Interviewer: The target is a helix-turn-helix transcriptional regulator from Alphaproteobacteria: MELTQELCKAARGLKQWSVKELAEASGLSVDTLRSFESGRTKRLSVGNQNAAVTAFEAAGIEFIPENGGGAGVRFSERGVDGQ

The starting nanobody, numbered sequentially rather than by an antibody scheme, is: QVQLVESGGGSVQAGGSLRLSCAASGYSLYDYYVGWFRQAPGKEREGVAALLAKLGATYYADSVKGRFTVSLDNAKNTVYLQMNSLKPEDTALYYCAATDKSIVHQLDPSQYDYWGQGTQVTVSA

Designer: Every structure and binding outcome here is a computational prediction, and none comes from an assay.

Interviewer: The first candidate changes the binder's lysine 54 to glutamate and tyrosine 59 to valine, in CDR2. Lys54 forms a salt bridge with target Glu24, while Tyr59 hydrogen-bonds to the target's Ala25 backbone and rests against its Thr54 and Ala58. Is predicted affinity enhanced?

Designer: No, diminished, and the complex cannot be modelled reliably. Charge repulsion and loss of the aromatic ring are both plausible causes.

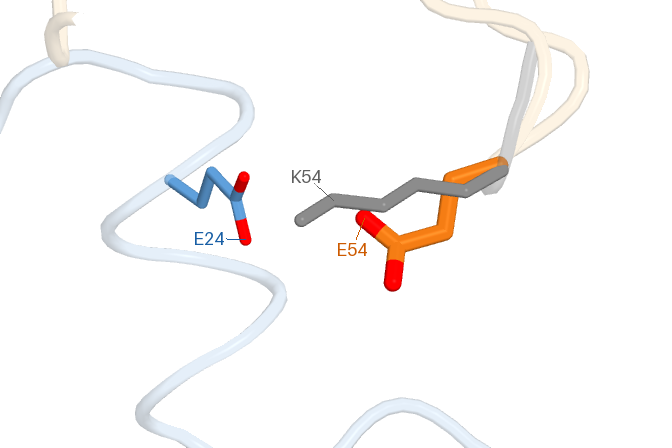
Lysine 54 to glutamate near target Glu24, overlaid on the earlier pose, with the old side chain gray, the new one orange and target residues blue. The close-ups each come from a single predicted structure, whose polar contacts are dashed; the text follows the consensus of the predictions, so the two can differ.

Interviewer: Binder Leu55 lies against the target's Trp17, Glu21 and Ala25. Does leucine 55 to threonine impair binding?

Designer: Yes, predicted binding is impaired. No dependable pose emerges, but threonine is probably too short and polar to cover that patch.

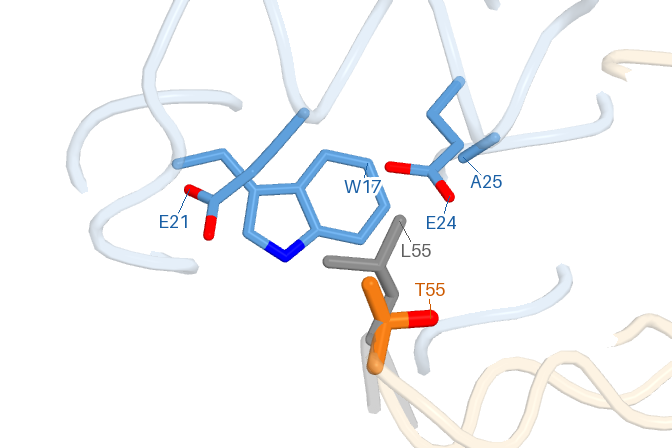
Leucine 55 to threonine, overlaid on the earlier pose, with target Trp17, Glu21 and Ala25.

Interviewer: Next are threonine 58 to valine and tyrosine 59 to tryptophan. Binder Thr58 shares a backbone-to-backbone hydrogen bond with target Ala58, which the tyrosine also touches. Is binding preserved?

Designer: Yes, essentially preserved in the prediction, so the starting sequence remains the working design. Valine keeps the backbone bond. Tryptophan touches target Ala58 but gives up the tyrosine's other contacts, while binder Ala57 gains contact with target Ala59. Another large aromatic ring seems tolerable here.

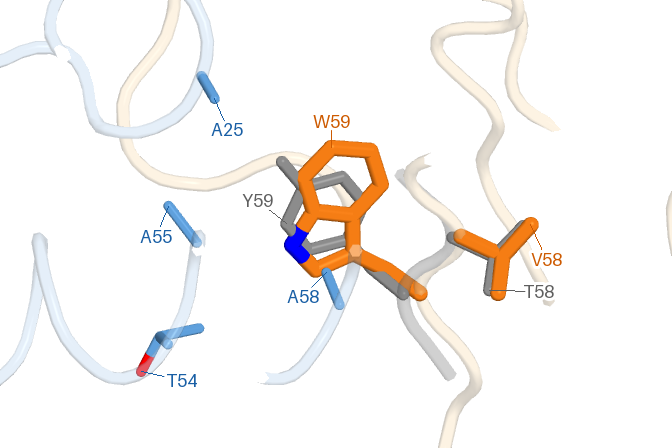
Threonine 58 to valine and tyrosine 59 to tryptophan, with target Ala25, Thr54 and Ala58.

Interviewer: Binder Ala57 sits against target Ala58. What is the predicted consequence of alanine 57 to proline?

Designer: Decline. The new contacts are uncertain, but proline restricts the backbone and may disturb the hydrogen bond made by the next residue.

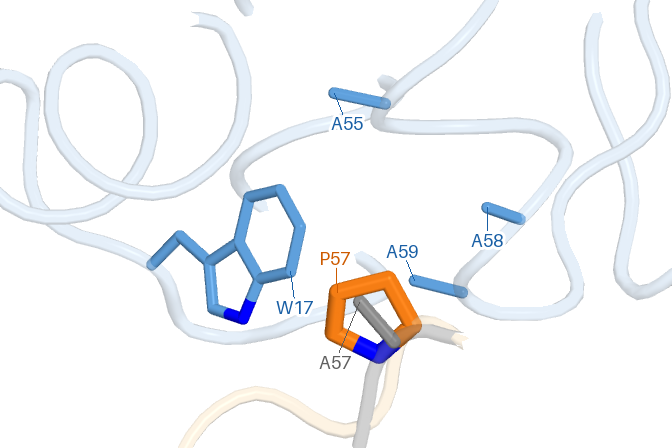
Alanine 57 to proline, with target Trp17, Ala58 and Ala59.

Interviewer: Binder Asp31, in CDR1, grazes target Glu24, and binder Gly56 grazes target Ala58 and Ala59. What follows from aspartate 31 to tyrosine with glycine 56 to alanine?

Designer: Predicted binding becomes weaker, with no clear placement on the target. Such faint contacts don't explain it, though the CDR2 loop may need glycine's flexibility.

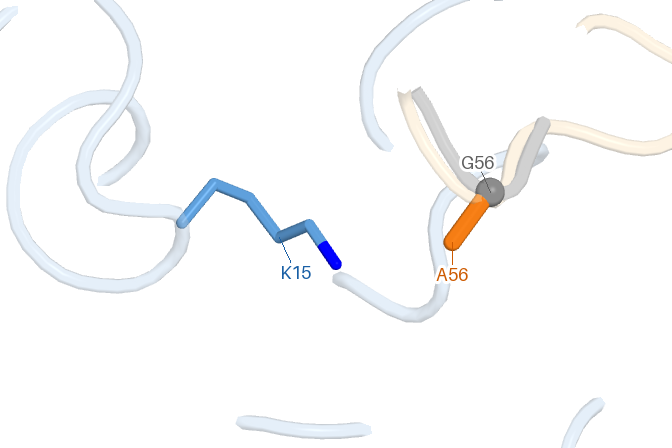
Glycine 56 to alanine, with target Lys15.

Interviewer: Binder Thr58 makes its backbone bond to target Ala58, and binder Val104, in CDR3, leans on target Gly27. Is binding lost with threonine 58 to isoleucine and valine 104 to isoleucine?

Designer: No, a gain is predicted, and both mutations enter the working design. Ile58 keeps the backbone bond, while Ile104 now meets target Ala51. The longer side chain may reach a better nonpolar contact, but either mutation could be responsible.

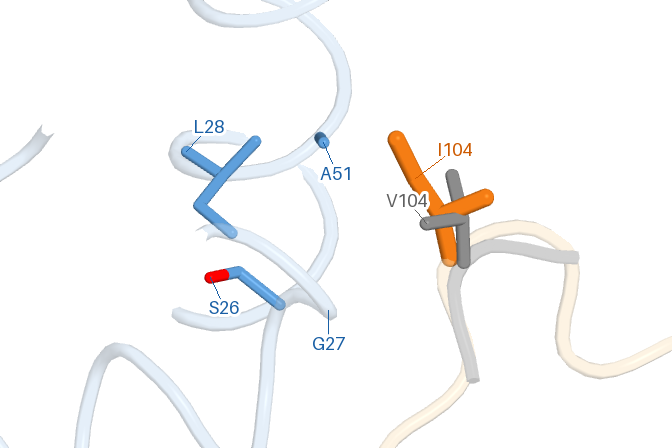
Valine 104 to isoleucine, with target Gly27 and Ala51.

Interviewer: Now take tyrosine 59 to histidine with serine 102 to phenylalanine. The tyrosine spans target Ala25, Thr54 and Ala58, while the serine only brushes target Ala23, Glu24 and Gly27. Is predicted affinity enhanced over the working design?

Designer: No, greatly diminished, and the pose is uncertain. Histidine may not reach as far as tyrosine, or phenylalanine may crowd the edge of the site.

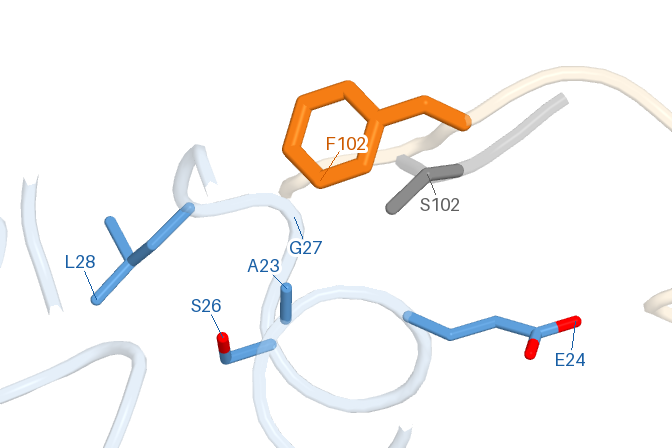
Serine 102 to phenylalanine, overlaid on the earlier pose, with target Ala23, Glu24 and Gly27.

Interviewer: Binder Tyr33 hydrogen-bonds to the backbone of target Glu24 and Ala25. Does tyrosine 33 to asparagine impair binding, together with serine 102 to isoleucine at that lightly touching position?

Designer: Yes, predicted binding is severely impaired, leaving no trustworthy pose. Asparagine can form hydrogen bonds but probably falls short of that backbone. Isoleucine's bulk may also contribute.

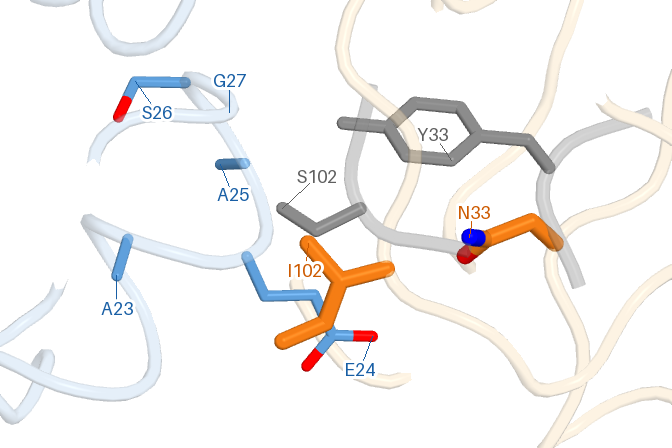
Tyrosine 33 to asparagine and serine 102 to isoleucine, with target Glu24, Ala25 and Gly27.

Interviewer: Tyrosine 59 to leucine, on its own, replaces the side chain touching target Ala25, Thr54 and Ala58. Is binding preserved?

Designer: No, it's predicted to be sharply reduced, and the arrangement is unresolved. Since tryptophan is tolerated, the missing feature is probably a broad aromatic face more than the hydroxyl.

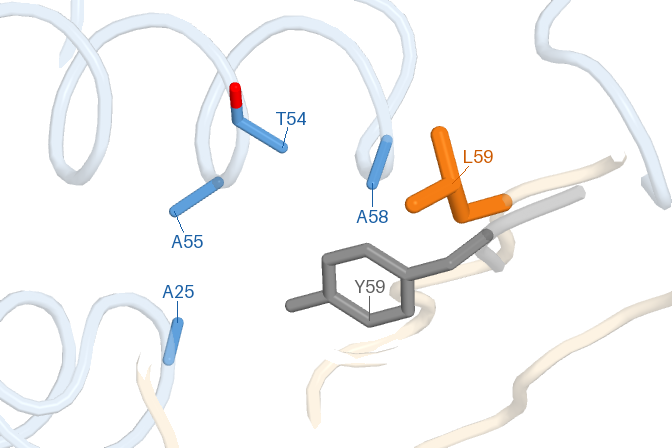
Tyrosine 59 to leucine, with target Ala25, Thr54 and Ala58.

Interviewer: Binder Leu52 skims target Glu24 and Ala25, and binder Leu55 covers both, plus target Trp17 and Glu21. What verdict describes predicted binding after leucine 52 to glutamine and leucine 55 to proline?

Designer: Decline. It is a large one, without a settled pose. As with threonine, losing Leu55's nonpolar cover is a likely cause, though glutamine may add to it.

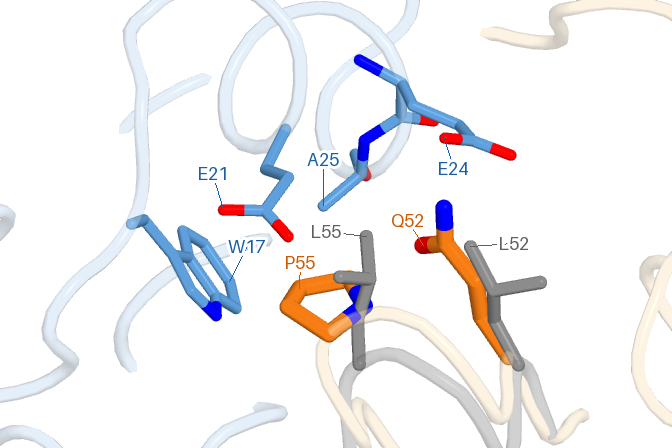
Leucine 52 to glutamine and leucine 55 to proline, overlaid on the earlier pose, with target Trp17, Glu21, Glu24 and Ala25.

Interviewer: Binder Lys54 pairs with target Glu24, and binder Ile104 touches target Ala51. What consequence do lysine 54 to aspartate and isoleucine 104 to asparagine have?

Designer: Computed binding becomes much weaker, and the contacts can't be assigned. Both candidates with an acid facing Glu24 fare worse, which suggests repulsion, but each carries a second mutation. Here that one makes a nonpolar contact residue polar.

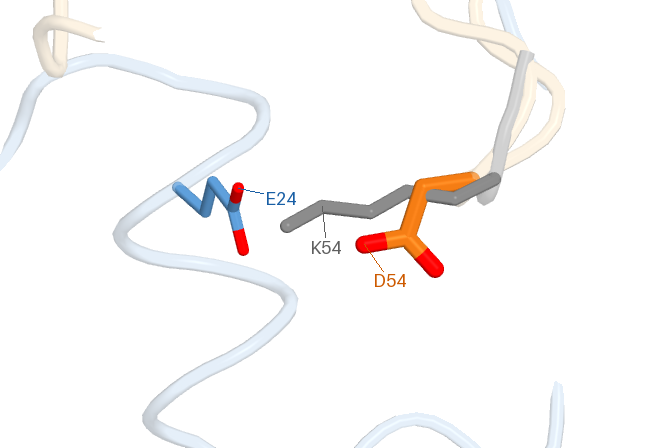
Lysine 54 to aspartate, overlaid on the earlier pose, with target Glu24.

Interviewer: Binder Ile103 scarcely reaches target Ser26 and Gly27. Is binding lost with isoleucine 103 to proline?

Designer: No, predicted binding improves, and Pro103 joins the working design. Its own contacts remain faint, but neighbouring Ser102 now settles against target Glu24. Proline may hold CDR3 in a shape that suits the target.

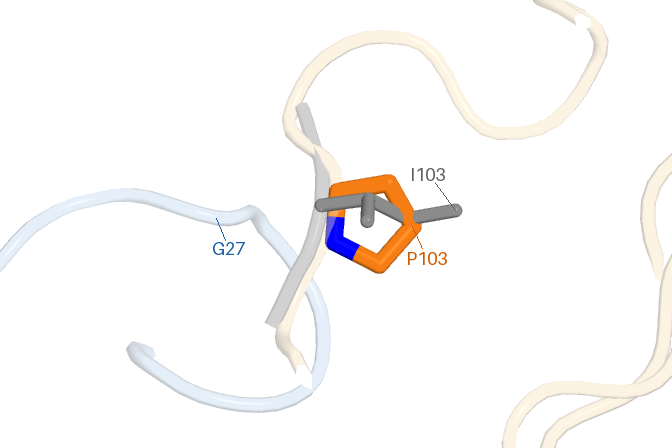
Isoleucine 103 to proline, with target Gly27.

Interviewer: Binder Ser102 now rests on target Glu24, and binder Gly56 still grazes target Ala58 and Ala59. Does glycine 56 to proline with serine 102 to threonine enhance predicted affinity?

Designer: No, it is greatly diminished, with no convincing pose. This again fits a need for glycine in CDR2, although threonine's extra methyl could also interfere.

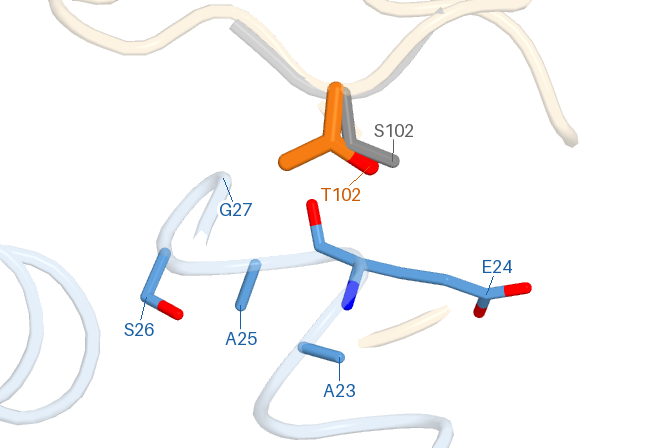
Serine 102 to threonine, overlaid on the earlier pose, with target Ala23, Glu24 and Gly27.

Interviewer: Binder Ala57 touches target Ala58, while binder Tyr59 contacts target Ala25, Thr54, Ala55 and Ala58. Do alanine 57 to tryptophan and tyrosine 59 to valine impair binding?

Designer: Yes, predicted binding is badly impaired, and the binder has no clear placement. Losing the tyrosine ring could suffice, judging from leucine there, and tryptophan may be too large for position 57.

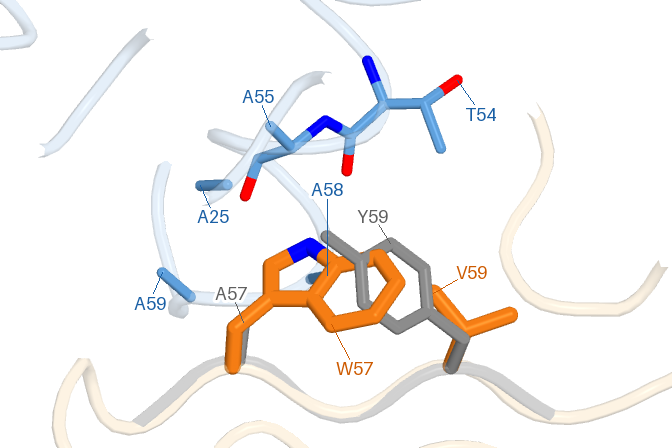
Alanine 57 to tryptophan and tyrosine 59 to valine, overlaid on the earlier pose, with target Ala25, Thr54 and Ala58.

Interviewer: Is binding preserved with alanine 57 to arginine alone, at that same contact with target Ala58?

Designer: No, modelled binding is much reduced. There is no reliable pose to inspect, but a long, charged side chain probably fits poorly among the target's alanines and Trp17.

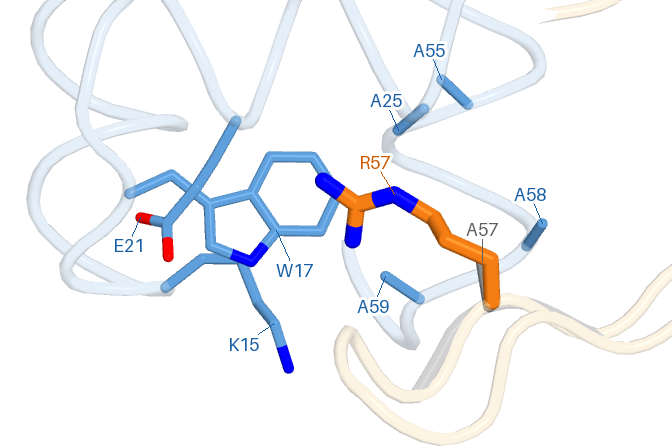
Alanine 57 to arginine, overlaid on the earlier pose, with target Lys15, Trp17 and Ala58.

Interviewer: And, what is predicted for alanine 57 to valine, again beside target Ala58?

Designer: Improvement. Val57 enters the working design and reaches target Trp17. Binder Tyr33 also gains packing against target Ala25 while losing its bond to the target's Glu24 backbone. Valine plausibly fills a small nonpolar space without arginine's length or proline's backbone constraint.

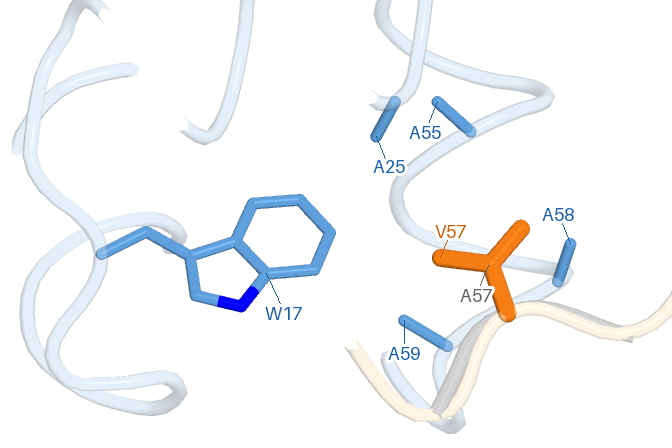
Alanine 57 to valine, with target Trp17, Ala25 and Ala58.

Interviewer: Binder Ser102 now both touches target Glu24 and hydrogen-bonds to its backbone. What consequence does serine 102 to proline have?

Designer: Essentially none; predicted binding is about the same, and the working design keeps serine. Proline retains the contact without the hydrogen bond, so that bond may matter little, or added rigidity may offset its loss.

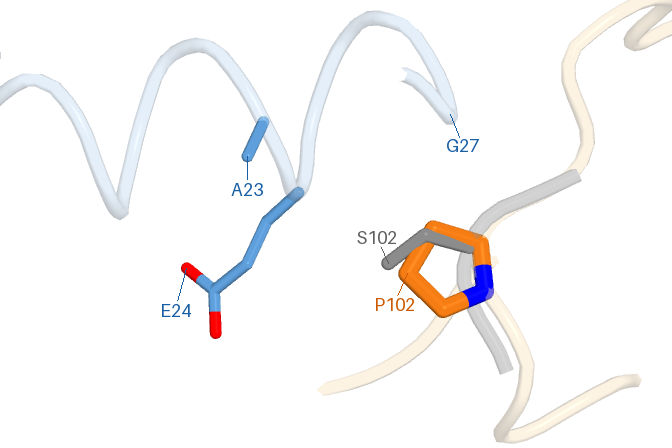
Serine 102 to proline, with target Ala23, Glu24 and Gly27.

Interviewer: Binder Tyr33 lies against target Ala25 and bonds to its backbone, while binder Asp113 has no consistent target contact. Is binding lost with tyrosine 33 to tryptophan and aspartate 113 to lysine?

Designer: No, a gain is predicted, and both mutations are kept. Trp33 stays against Ala25 without the hydrogen bond, and binder Gln106 gains a bond to the target's Ser26 backbone. Meanwhile, binder Leu55 loses contact with target Ala25, and binder Ser102 loses its bond and packing with target Glu24. The larger ring may reseat the loops, or the charge change may help; these mixed contacts don't settle which.

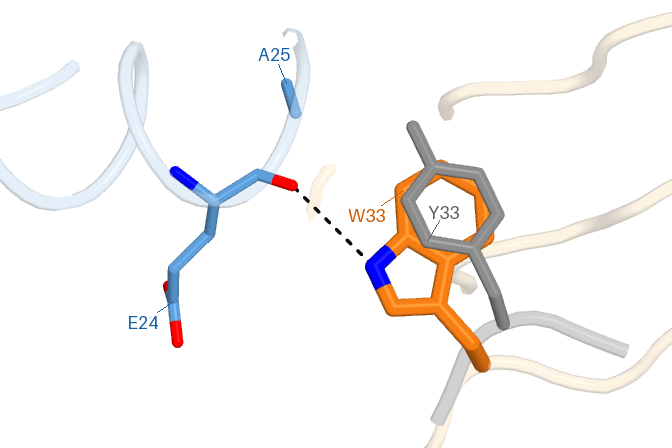
Tyrosine 33 to tryptophan, with target Glu24 and Ala25.

Interviewer: Which design is best overall?

Designer: That one, which carries Trp33, Val57, Ile58, Pro103, Ile104 and Lys113. It is predicted to bind far better than the start, with a confidently modelled interface. Its sequence is: QVQLVESGGGSVQAGGSLRLSCAASGYSLYDYWVGWFRQAPGKEREGVAALLAKLGVIYYADSVKGRFTVSLDNAKNTVYLQMNSLKPEDTALYYCAATDKSPIHQLDPSQYKYWGQGTQVTVSA

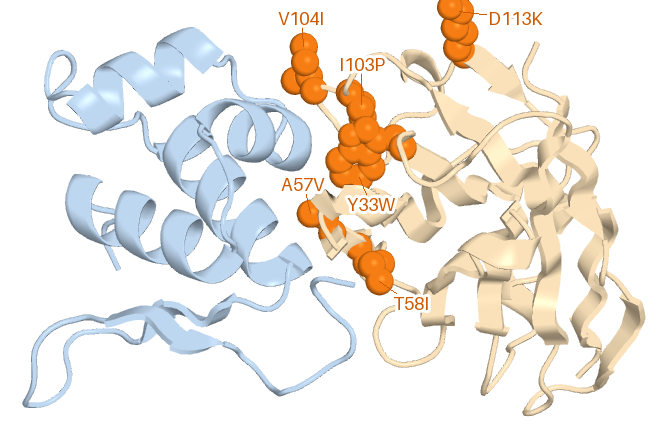
The whole final complex, with the target pale blue, the binder pale orange and side chains that differ from the start as orange spheres.

Interviewer: What does this target want from a binder?

Designer: The predictions favor close nonpolar packing on its alanine-rich helical surface, with hydrogen bonds to exposed backbone. CDR2 carries much of the interface. It favors a positive Lys54 opposite target Glu24, Leu55 against target Trp17 and Glu21, and a compact Val57 against target Trp17 and Ala58. Binder position 58 bonds through its backbone whether it holds threonine, valine or isoleucine. Position 59 appears to need a large aromatic, with tyrosine covering target Thr54, Ala55 and Ala58 and bonding to target Ala25.

In the other loops, the favored design places aromatic Trp33 on target Ala25 and bonds Gln106 to the backbone of target Ala25 and Ser26, though that glutamine is never varied. Proline at binder position 103 helps, probably through loop shape. Trp33, Ile58, Ile104 and Lys113 arrive in pairs, so their individual value is uncertain.

The predictions argue against threonine at binder position 55, proline or arginine at 57, and aliphatic side chains at 59. Less certainly, because the mutations come paired, they disfavor an acid at 54, a short polar residue at 33 and replacing Gly56.